Client: A serine sits at the start of a helix in this site, just after an aspartate. It belongs to an acyl carrier protein from Verrucomicrobiota, possibly one domain of the full protein.

Target: MPDSRLPRLQRIFRDVLDEPSLQLAEDFSTAAHPEWDSVVMVQIVLAVEQEFGCELEMAQVAEIKSVADILRCLP

Starting nanobody: QVQLVESGGGVVQPGRSLRLSCAASGSISSFRQMGWYRQAPGKQRELVASIRSGDGKTNYADSVKGRFTISRDNSKNTMYLQMNSLKPEDTAVYYCYAAGDYYDDDGEPGFAIYWGQGTQVTVSS

Modelled complex:
Amino acid sequence: MPDSRLPRLQRIFRDVLDEPSLQLAEDFSTAAHPEWDSVVMVQIVLAVEQEFGCELEMAQVAEIKSVADILRCLP
Amino acid sequence: QVQLVESGGGVVQPGRSLRLSCAASGSISSFRQMGWYRQAPGKQRELVASIRSGDGKTNYADSVKGRFTISRDNSKNTMYLQMNSLKPEDTAVYYCYAAGDYYDDDGEPGFAIYWGQGTQVTVSS
Repeated sequence: MPDSRLPRLQRIFRDVLDEPSLQLAEDFSTAAHPEWDSVVMVQIVLAVEQEFGCELEMAQVAEIKSVADILRCLP
Repeated sequence: QVQLVESGGGVVQPGRSLRLSCAASGSISSFRQMGWYRQAPGKQRELVASIRSGDGKTNYADSVKGRFTISRDNSKNTMYLQMNSLKPEDTAVYYCYAAGDYYDDDGEPGFAIYWGQGTQVTVSS
């Protein structure tokens, strides 16, 4: 079964990146997607915290390299 | 390594103003973006305001538009948040942040995100 959190992350990424047709996968990475820069990362983290009702530690944020890394930080 | 230190918080009555400062140990002109977020007790962090380094474009949360103004003074290596017409719902710890890109020793790009320790703002009678 697909991870139910992935569609929610996809909505966030589509909004932040202004890419309404973006198809998000767990291997979506900062290395492969230069549009995911430090400015975008701040916006994604805050949106994720709001969407999932969580608080990411800033040390964790510094180590995020992919969507899979975000999923590992979620409840 | 950059350190950010917030100051200017305090206890004020509704309708009053405060000016927060964020002093940096490194040059703030090297960051792509700086800004403020806040967290009230039992609430999630909320982005309040940001300013881009290159063109100075600002963004504000809807809840503070028209009341808060972000600015910076590169000569003092300091960013400010002018908070006017304060309301009880503005009560929170306010944190500044700075975000930029860097290259490690191998020349690989990375992100540098720095945040301060926070300054308390309390709006109450």

Consultant: That is target S38, with each chain numbered sequentially rather than by an antibody scheme. All the structures and outcomes here come from modelling, and none has been checked by experiment.

Client: What does G100E/D101E/F111M do in the nanobody's CDR3?

Consultant: G100 grazes target S38, D101 hydrogen-bonds to it, and F111 rests against target T30, D37, S38 and M41. Predicted affinity is about the same. The variant's placement is too uncertain to interpret, and the starting design remains the template on which edits are made.

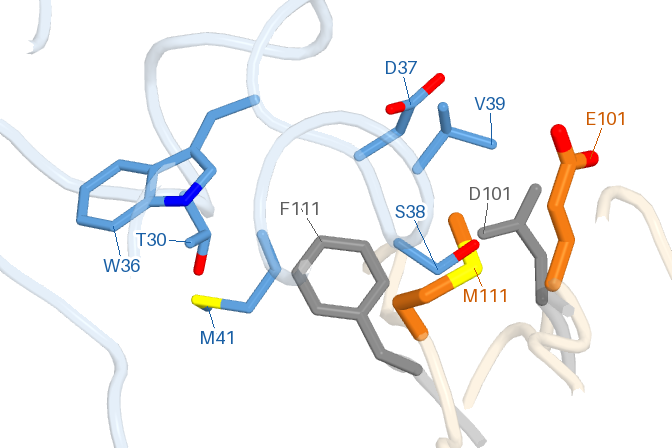
F111M and D101E, laid onto the earlier pose near target T30, D37, S38 and M41, with old side chains gray, new ones orange and target residues blue. In every panel, a dashed line is a polar contact in that particular model; only those that persist from model to model count as bonds in the text.

Client: And R32D, in CDR1?

Consultant: R32 forms a salt bridge with target D37. Reversing its charge leaves predicted affinity essentially unchanged. No reliable binding geometry emerges, and the template stays.

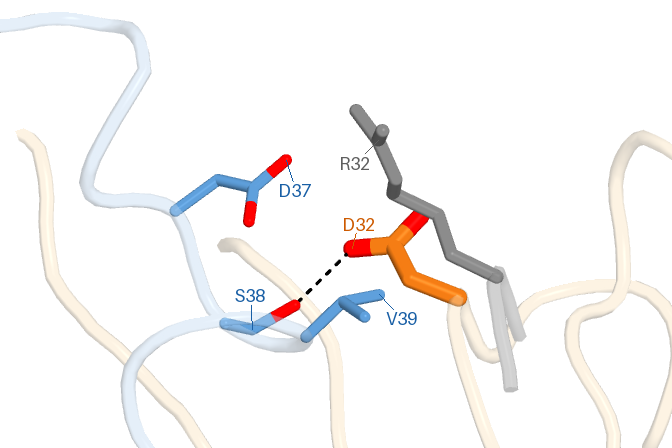
R32D beside target D37, S38 and V39.

Client: What about P109K, in CDR3?

Consultant: P109 has no lasting contact with the target. The edit is expected to enhance affinity. Lysine lies against target T30 and hydrogen-bonds to the backbone of P34 and W36, while its own backbone bonds to K65. Its reach and hydrogen-bond donors, which proline lacks, probably help it engage this loop. This becomes the template.

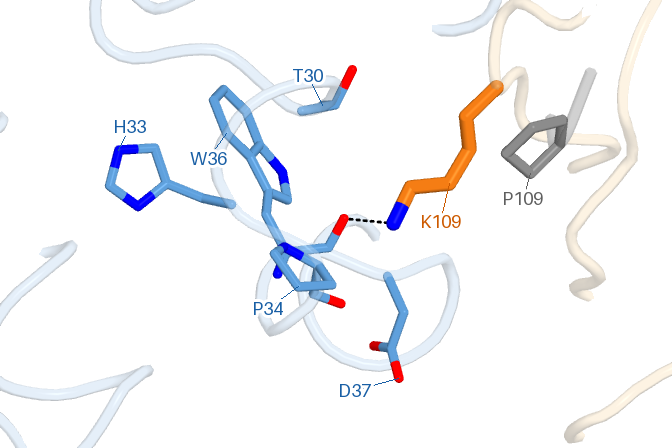
P109K with target T30, H33, P34 and W36.

Client: How does D101Y fare?

Consultant: D101 hydrogen-bonds to the side chain and backbone of target S38, but sits near the like-charged D37. Predicted affinity is much lower, so D101 stays. The variant has no dependable pose; perhaps a rigid ring fits poorly here.

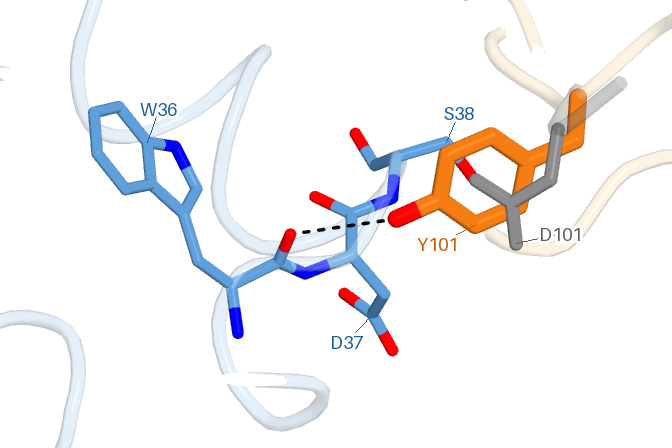
D101Y near target W36, D37 and S38.

Client: And I28L, in CDR1?

Consultant: I28 lies off the interface. Predicted affinity hardly moves. Leucine does not engage the target either, and the edit is not kept.

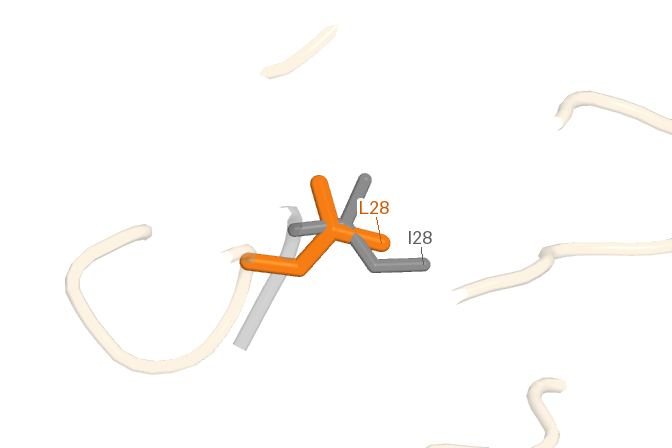
I28L, with no target residue close enough to draw.

Client: What happens with R32D/Q33V/G110A?

Consultant: R32 pairs with target D37, Q33 touches V39, and G110 in CDR3 makes no steady contact. Predicted affinity is higher. D32 now hydrogen-bonds to target S38, V33 covers S38 and V39, and A110 meets A62. Framework Y37 and L47 also pick up target L46 and Q43, respectively. The shorter CDR1 side chains may allow a closer fit, but no single edit can be credited. All three enter the template.

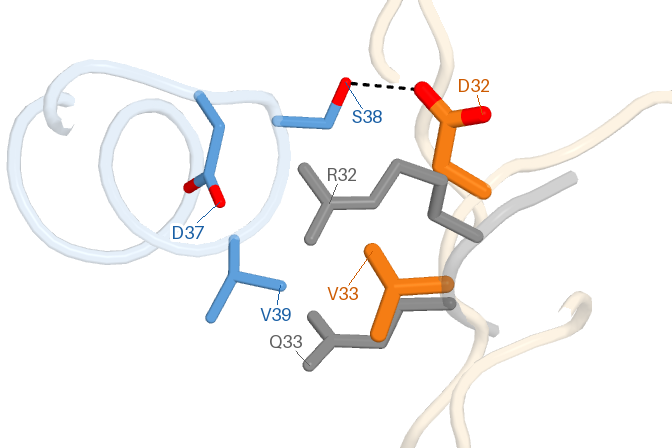
R32D and Q33V at target D37, S38 and V39.

Client: What of D104Y, in CDR3?

Consultant: D104 makes a salt bridge with target K65. The edit is expected to reduce affinity sharply. Tyrosine finds no stable partner, so losing the charge pair is the likely cost. D104 stays.

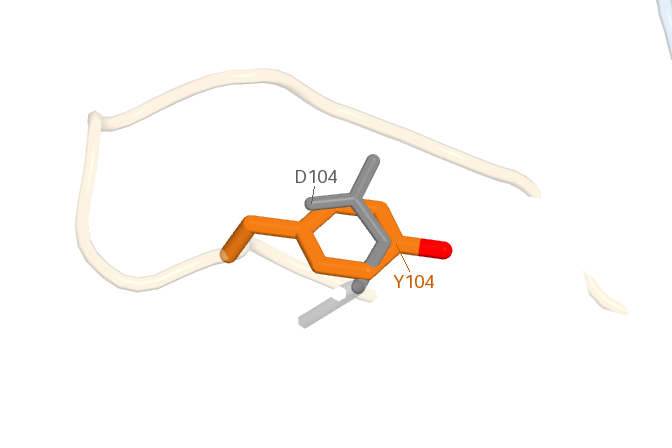
D104Y, with the old binder laid onto the new pose and no target residue near enough to show.

Client: And F111L?

Consultant: F111 spans target T30, D37, S38 and M41. Predicted affinity is far lower. Leucine misses T30, the nanobody shifts, and framework contacts with target L46 and Q43 are lost. The broad ring probably helps set the pose, and it stays.

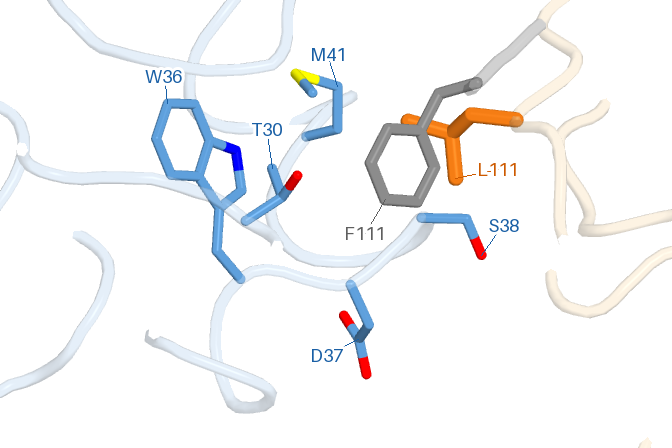
F111L among target T30, D37, S38 and M41.

Client: What does D101E do by itself?

Consultant: In this template D101 only brushes target S38. The edit is expected to enhance affinity greatly. The backbone of E101 hydrogen-bonds to S38, and framework R45 gains a bond to the backbone of target L46. The longer side chain may let the loop settle better, though the contacts do not fully explain so large a gain. E101 joins the template.

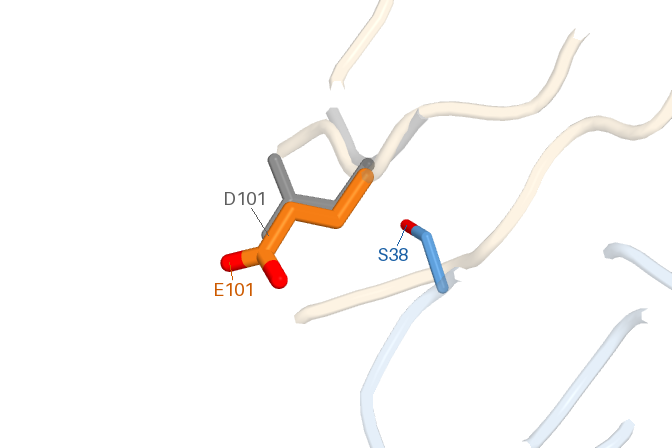
D101E beside target S38.

Client: How about D104N/E108D/I113N, all in CDR3?

Consultant: D104 and E108 both form salt bridges with target K65, while I113 sits against M41, V42, V45 and V61. Predicted affinity is much lower. Both bridges disappear, and N113 keeps only V61. Removing a charge, shortening an acid and putting a polar group on a hydrophobic patch could each contribute. None is kept.

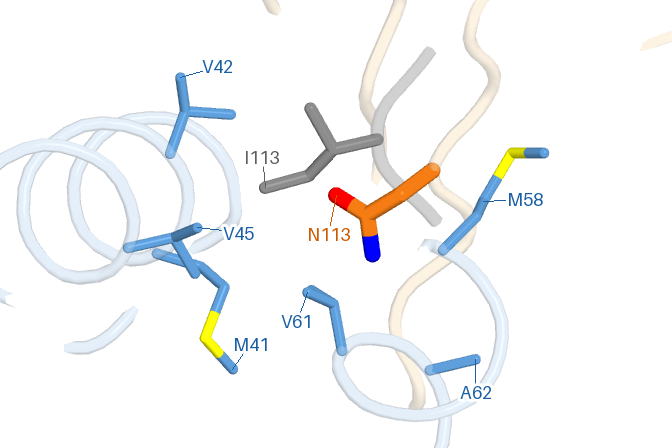
I113N facing target M41, V42, V45 and V61.

Client: And D32Y?

Consultant: D32 nestles against target S38 and hydrogen-bonds to it. Tyrosine is expected to reduce affinity substantially. It touches S38 and V39, but the hydrogen bond goes, as does V33's contact with S38. A compact polar group seems to suit this spot better, so D32 stays.

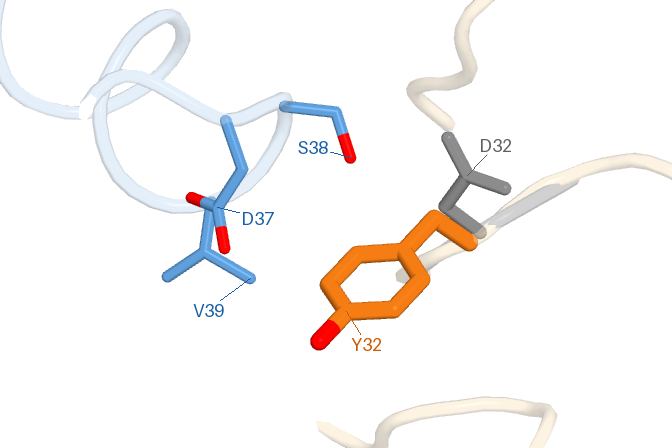
D32Y near target D37, S38 and V39.

Client: What about K57A, in CDR2?

Consultant: K57 has no persistent target contact. Predicted affinity is about level. Alanine is likewise uninvolved, and the template is unchanged.

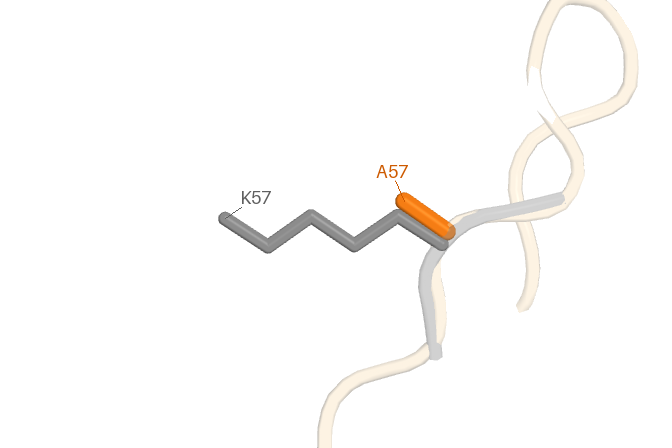
K57A, with no target residue within drawing range.

Client: And A99L, in CDR3?

Consultant: A99 lightly touches target S38 and V42. Predicted affinity is far lower. The variant cannot be placed reliably, so crowding against the helix is only a plausible guess. Alanine stays.

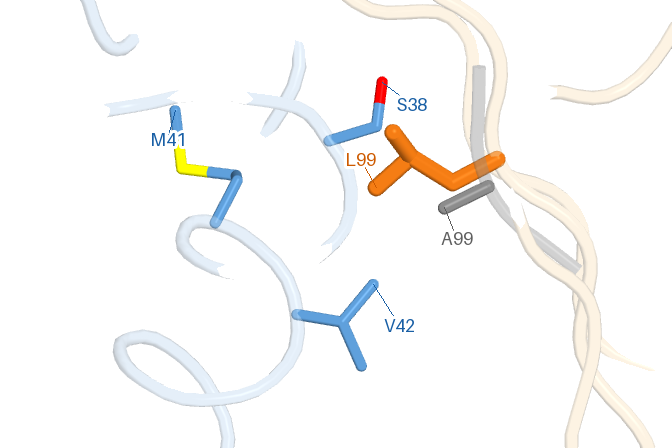
A99L near target S38, M41 and V42.

Client: How does F111Y compare?

Consultant: F111 still lies across target T30, D37, S38 and M41. The edit is expected to reduce affinity. Tyrosine keeps those contacts and adds a hydrogen bond to the backbone of target W36, so the contacts do not explain the loss. Possibly that bond fails to repay stripping water from the hydroxyl. Phenylalanine stays.

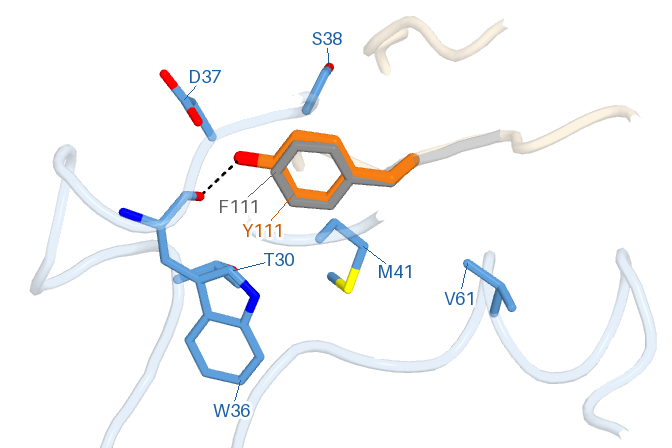
F111Y with target T30, W36, D37, S38 and M41.

Client: What does D104Y do now that E101 is present?

Consultant: D104 is still paired with target K65. Predicted affinity is again much lower. Tyrosine merely skims A62 and K65, apparently a poor substitute for a negative charge. The template keeps D104.

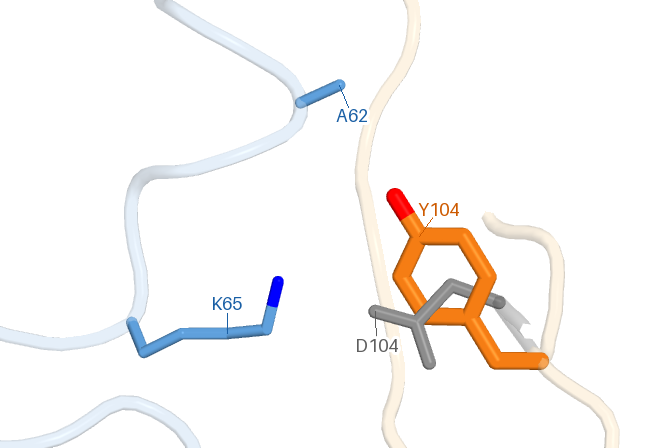
D104Y near target A62 and K65.

Client: And V33Q, restoring the starting residue?

Consultant: V33 contacts target S38 and V39. The reversal is expected to reduce affinity markedly. Glutamine touches only V39, and binder D32 and E101 each lose a contact with S38. This isolates valine's value in the present template, probably as a compact nonpolar fit that also positions its neighbours. It stays.

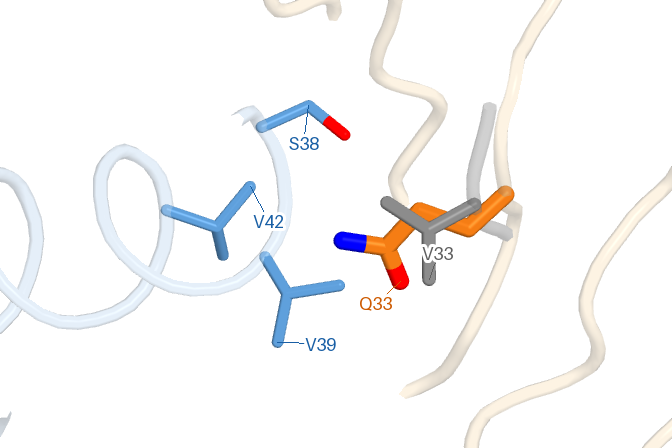
V33Q beside target S38, V39 and V42.

Client: What about K109Y?

Consultant: K109 now makes only glancing contact with target T30, W36 and K65. Predicted affinity is much lower. Tyrosine just grazes K65, and the hydrogen bonds from binder R45 to L46 and E101 to S38 vanish. Lysine's flexibility or charge may matter, though its light contacts hardly account for the drop. K109 stays.

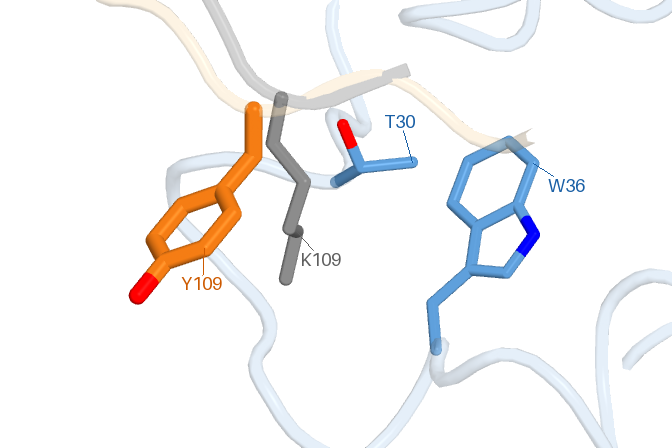
K109Y near target T30 and W36.

Client: And F111M alone?

Consultant: F111 covers target T30, D37, S38 and M41. Predicted affinity is far lower, so it is retained. Methionine reaches T30, D37 and M41 but misses S38. A flexible chain probably cannot fill this surface as a flat ring does.

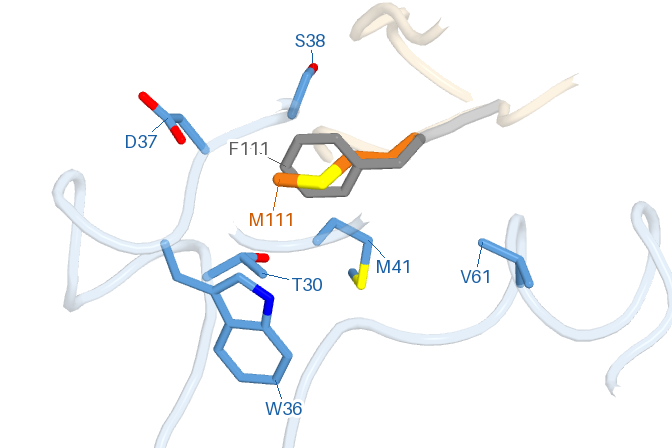
F111M among target T30, D37, S38 and M41.

Client: What does G100L do?

Consultant: G100 has only marginal contact with target S38. Predicted affinity is higher. Leucine's contact is just as marginal, so the interface offers no explanation; replacing glycine may steady CDR3. This becomes the template.

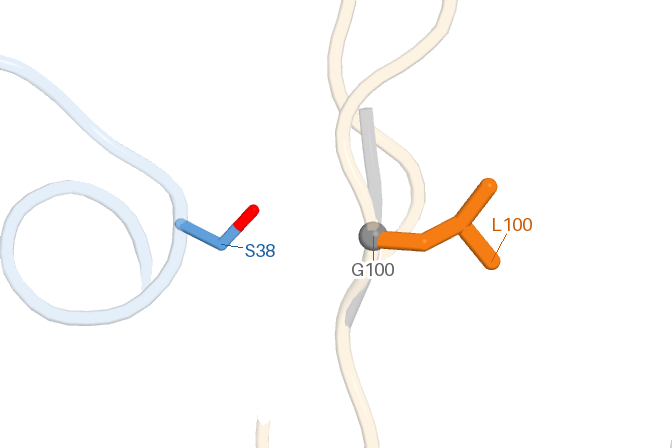
G100L beside target S38.

Client: Which design comes out best overall?

Consultant: That one, carrying R32D/Q33V/G100L/D101E/P109K/G110A. Its predicted affinity is far higher than the starting design's, and its interface is modelled with confidence.

Sequence: QVQLVESGGGVVQPGRSLRLSCAASGSISSFDVMGWYRQAPGKQRELVASIRSGDGKTNYADSVKGRFTISRDNSKNTMYLQMNSLKPEDTAVYYCYAALEYYDDDGEKAFAIYWGQGTQVTVSS

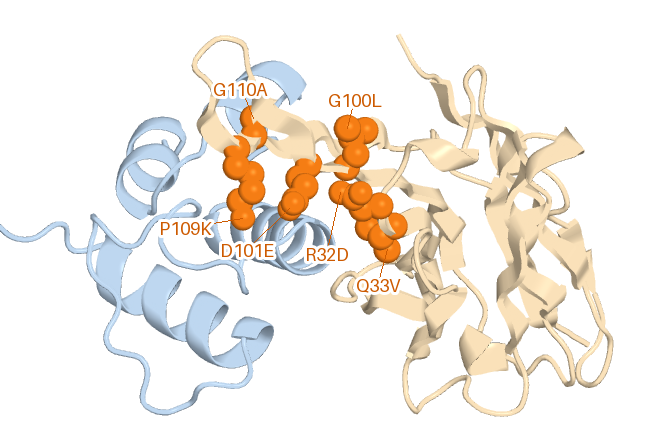
The whole final complex, with the target pale blue, the binder pale orange and side chains that differ from the start as orange spheres.

Client: So what does this target want from a binder?

Consultant: The predictions favor a close fit around target S38 and V39, using a small hydrogen-bonding residue at binder position 32, valine at 33, glutamate at 101 and phenylalanine at 111. They favor a small side chain at 99, leucine over glycine at 100, and lysine at 109 for the loop around target T30.

Target K65 is met by the acidic D104 and E108, and the hydrophobic patch of M41, V42, V45 and V61 by I113, although 108 and 113 change only within a group of edits. The framework contributes too: Y37, L47 and W115 gather around target L46, and R45 pairs with E49.

The predictions argue against tyrosine at binder positions 32, 101, 104 and 109, leucine at 99, glutamine at 33, and exchanging F111 for leucine, methionine or even tyrosine.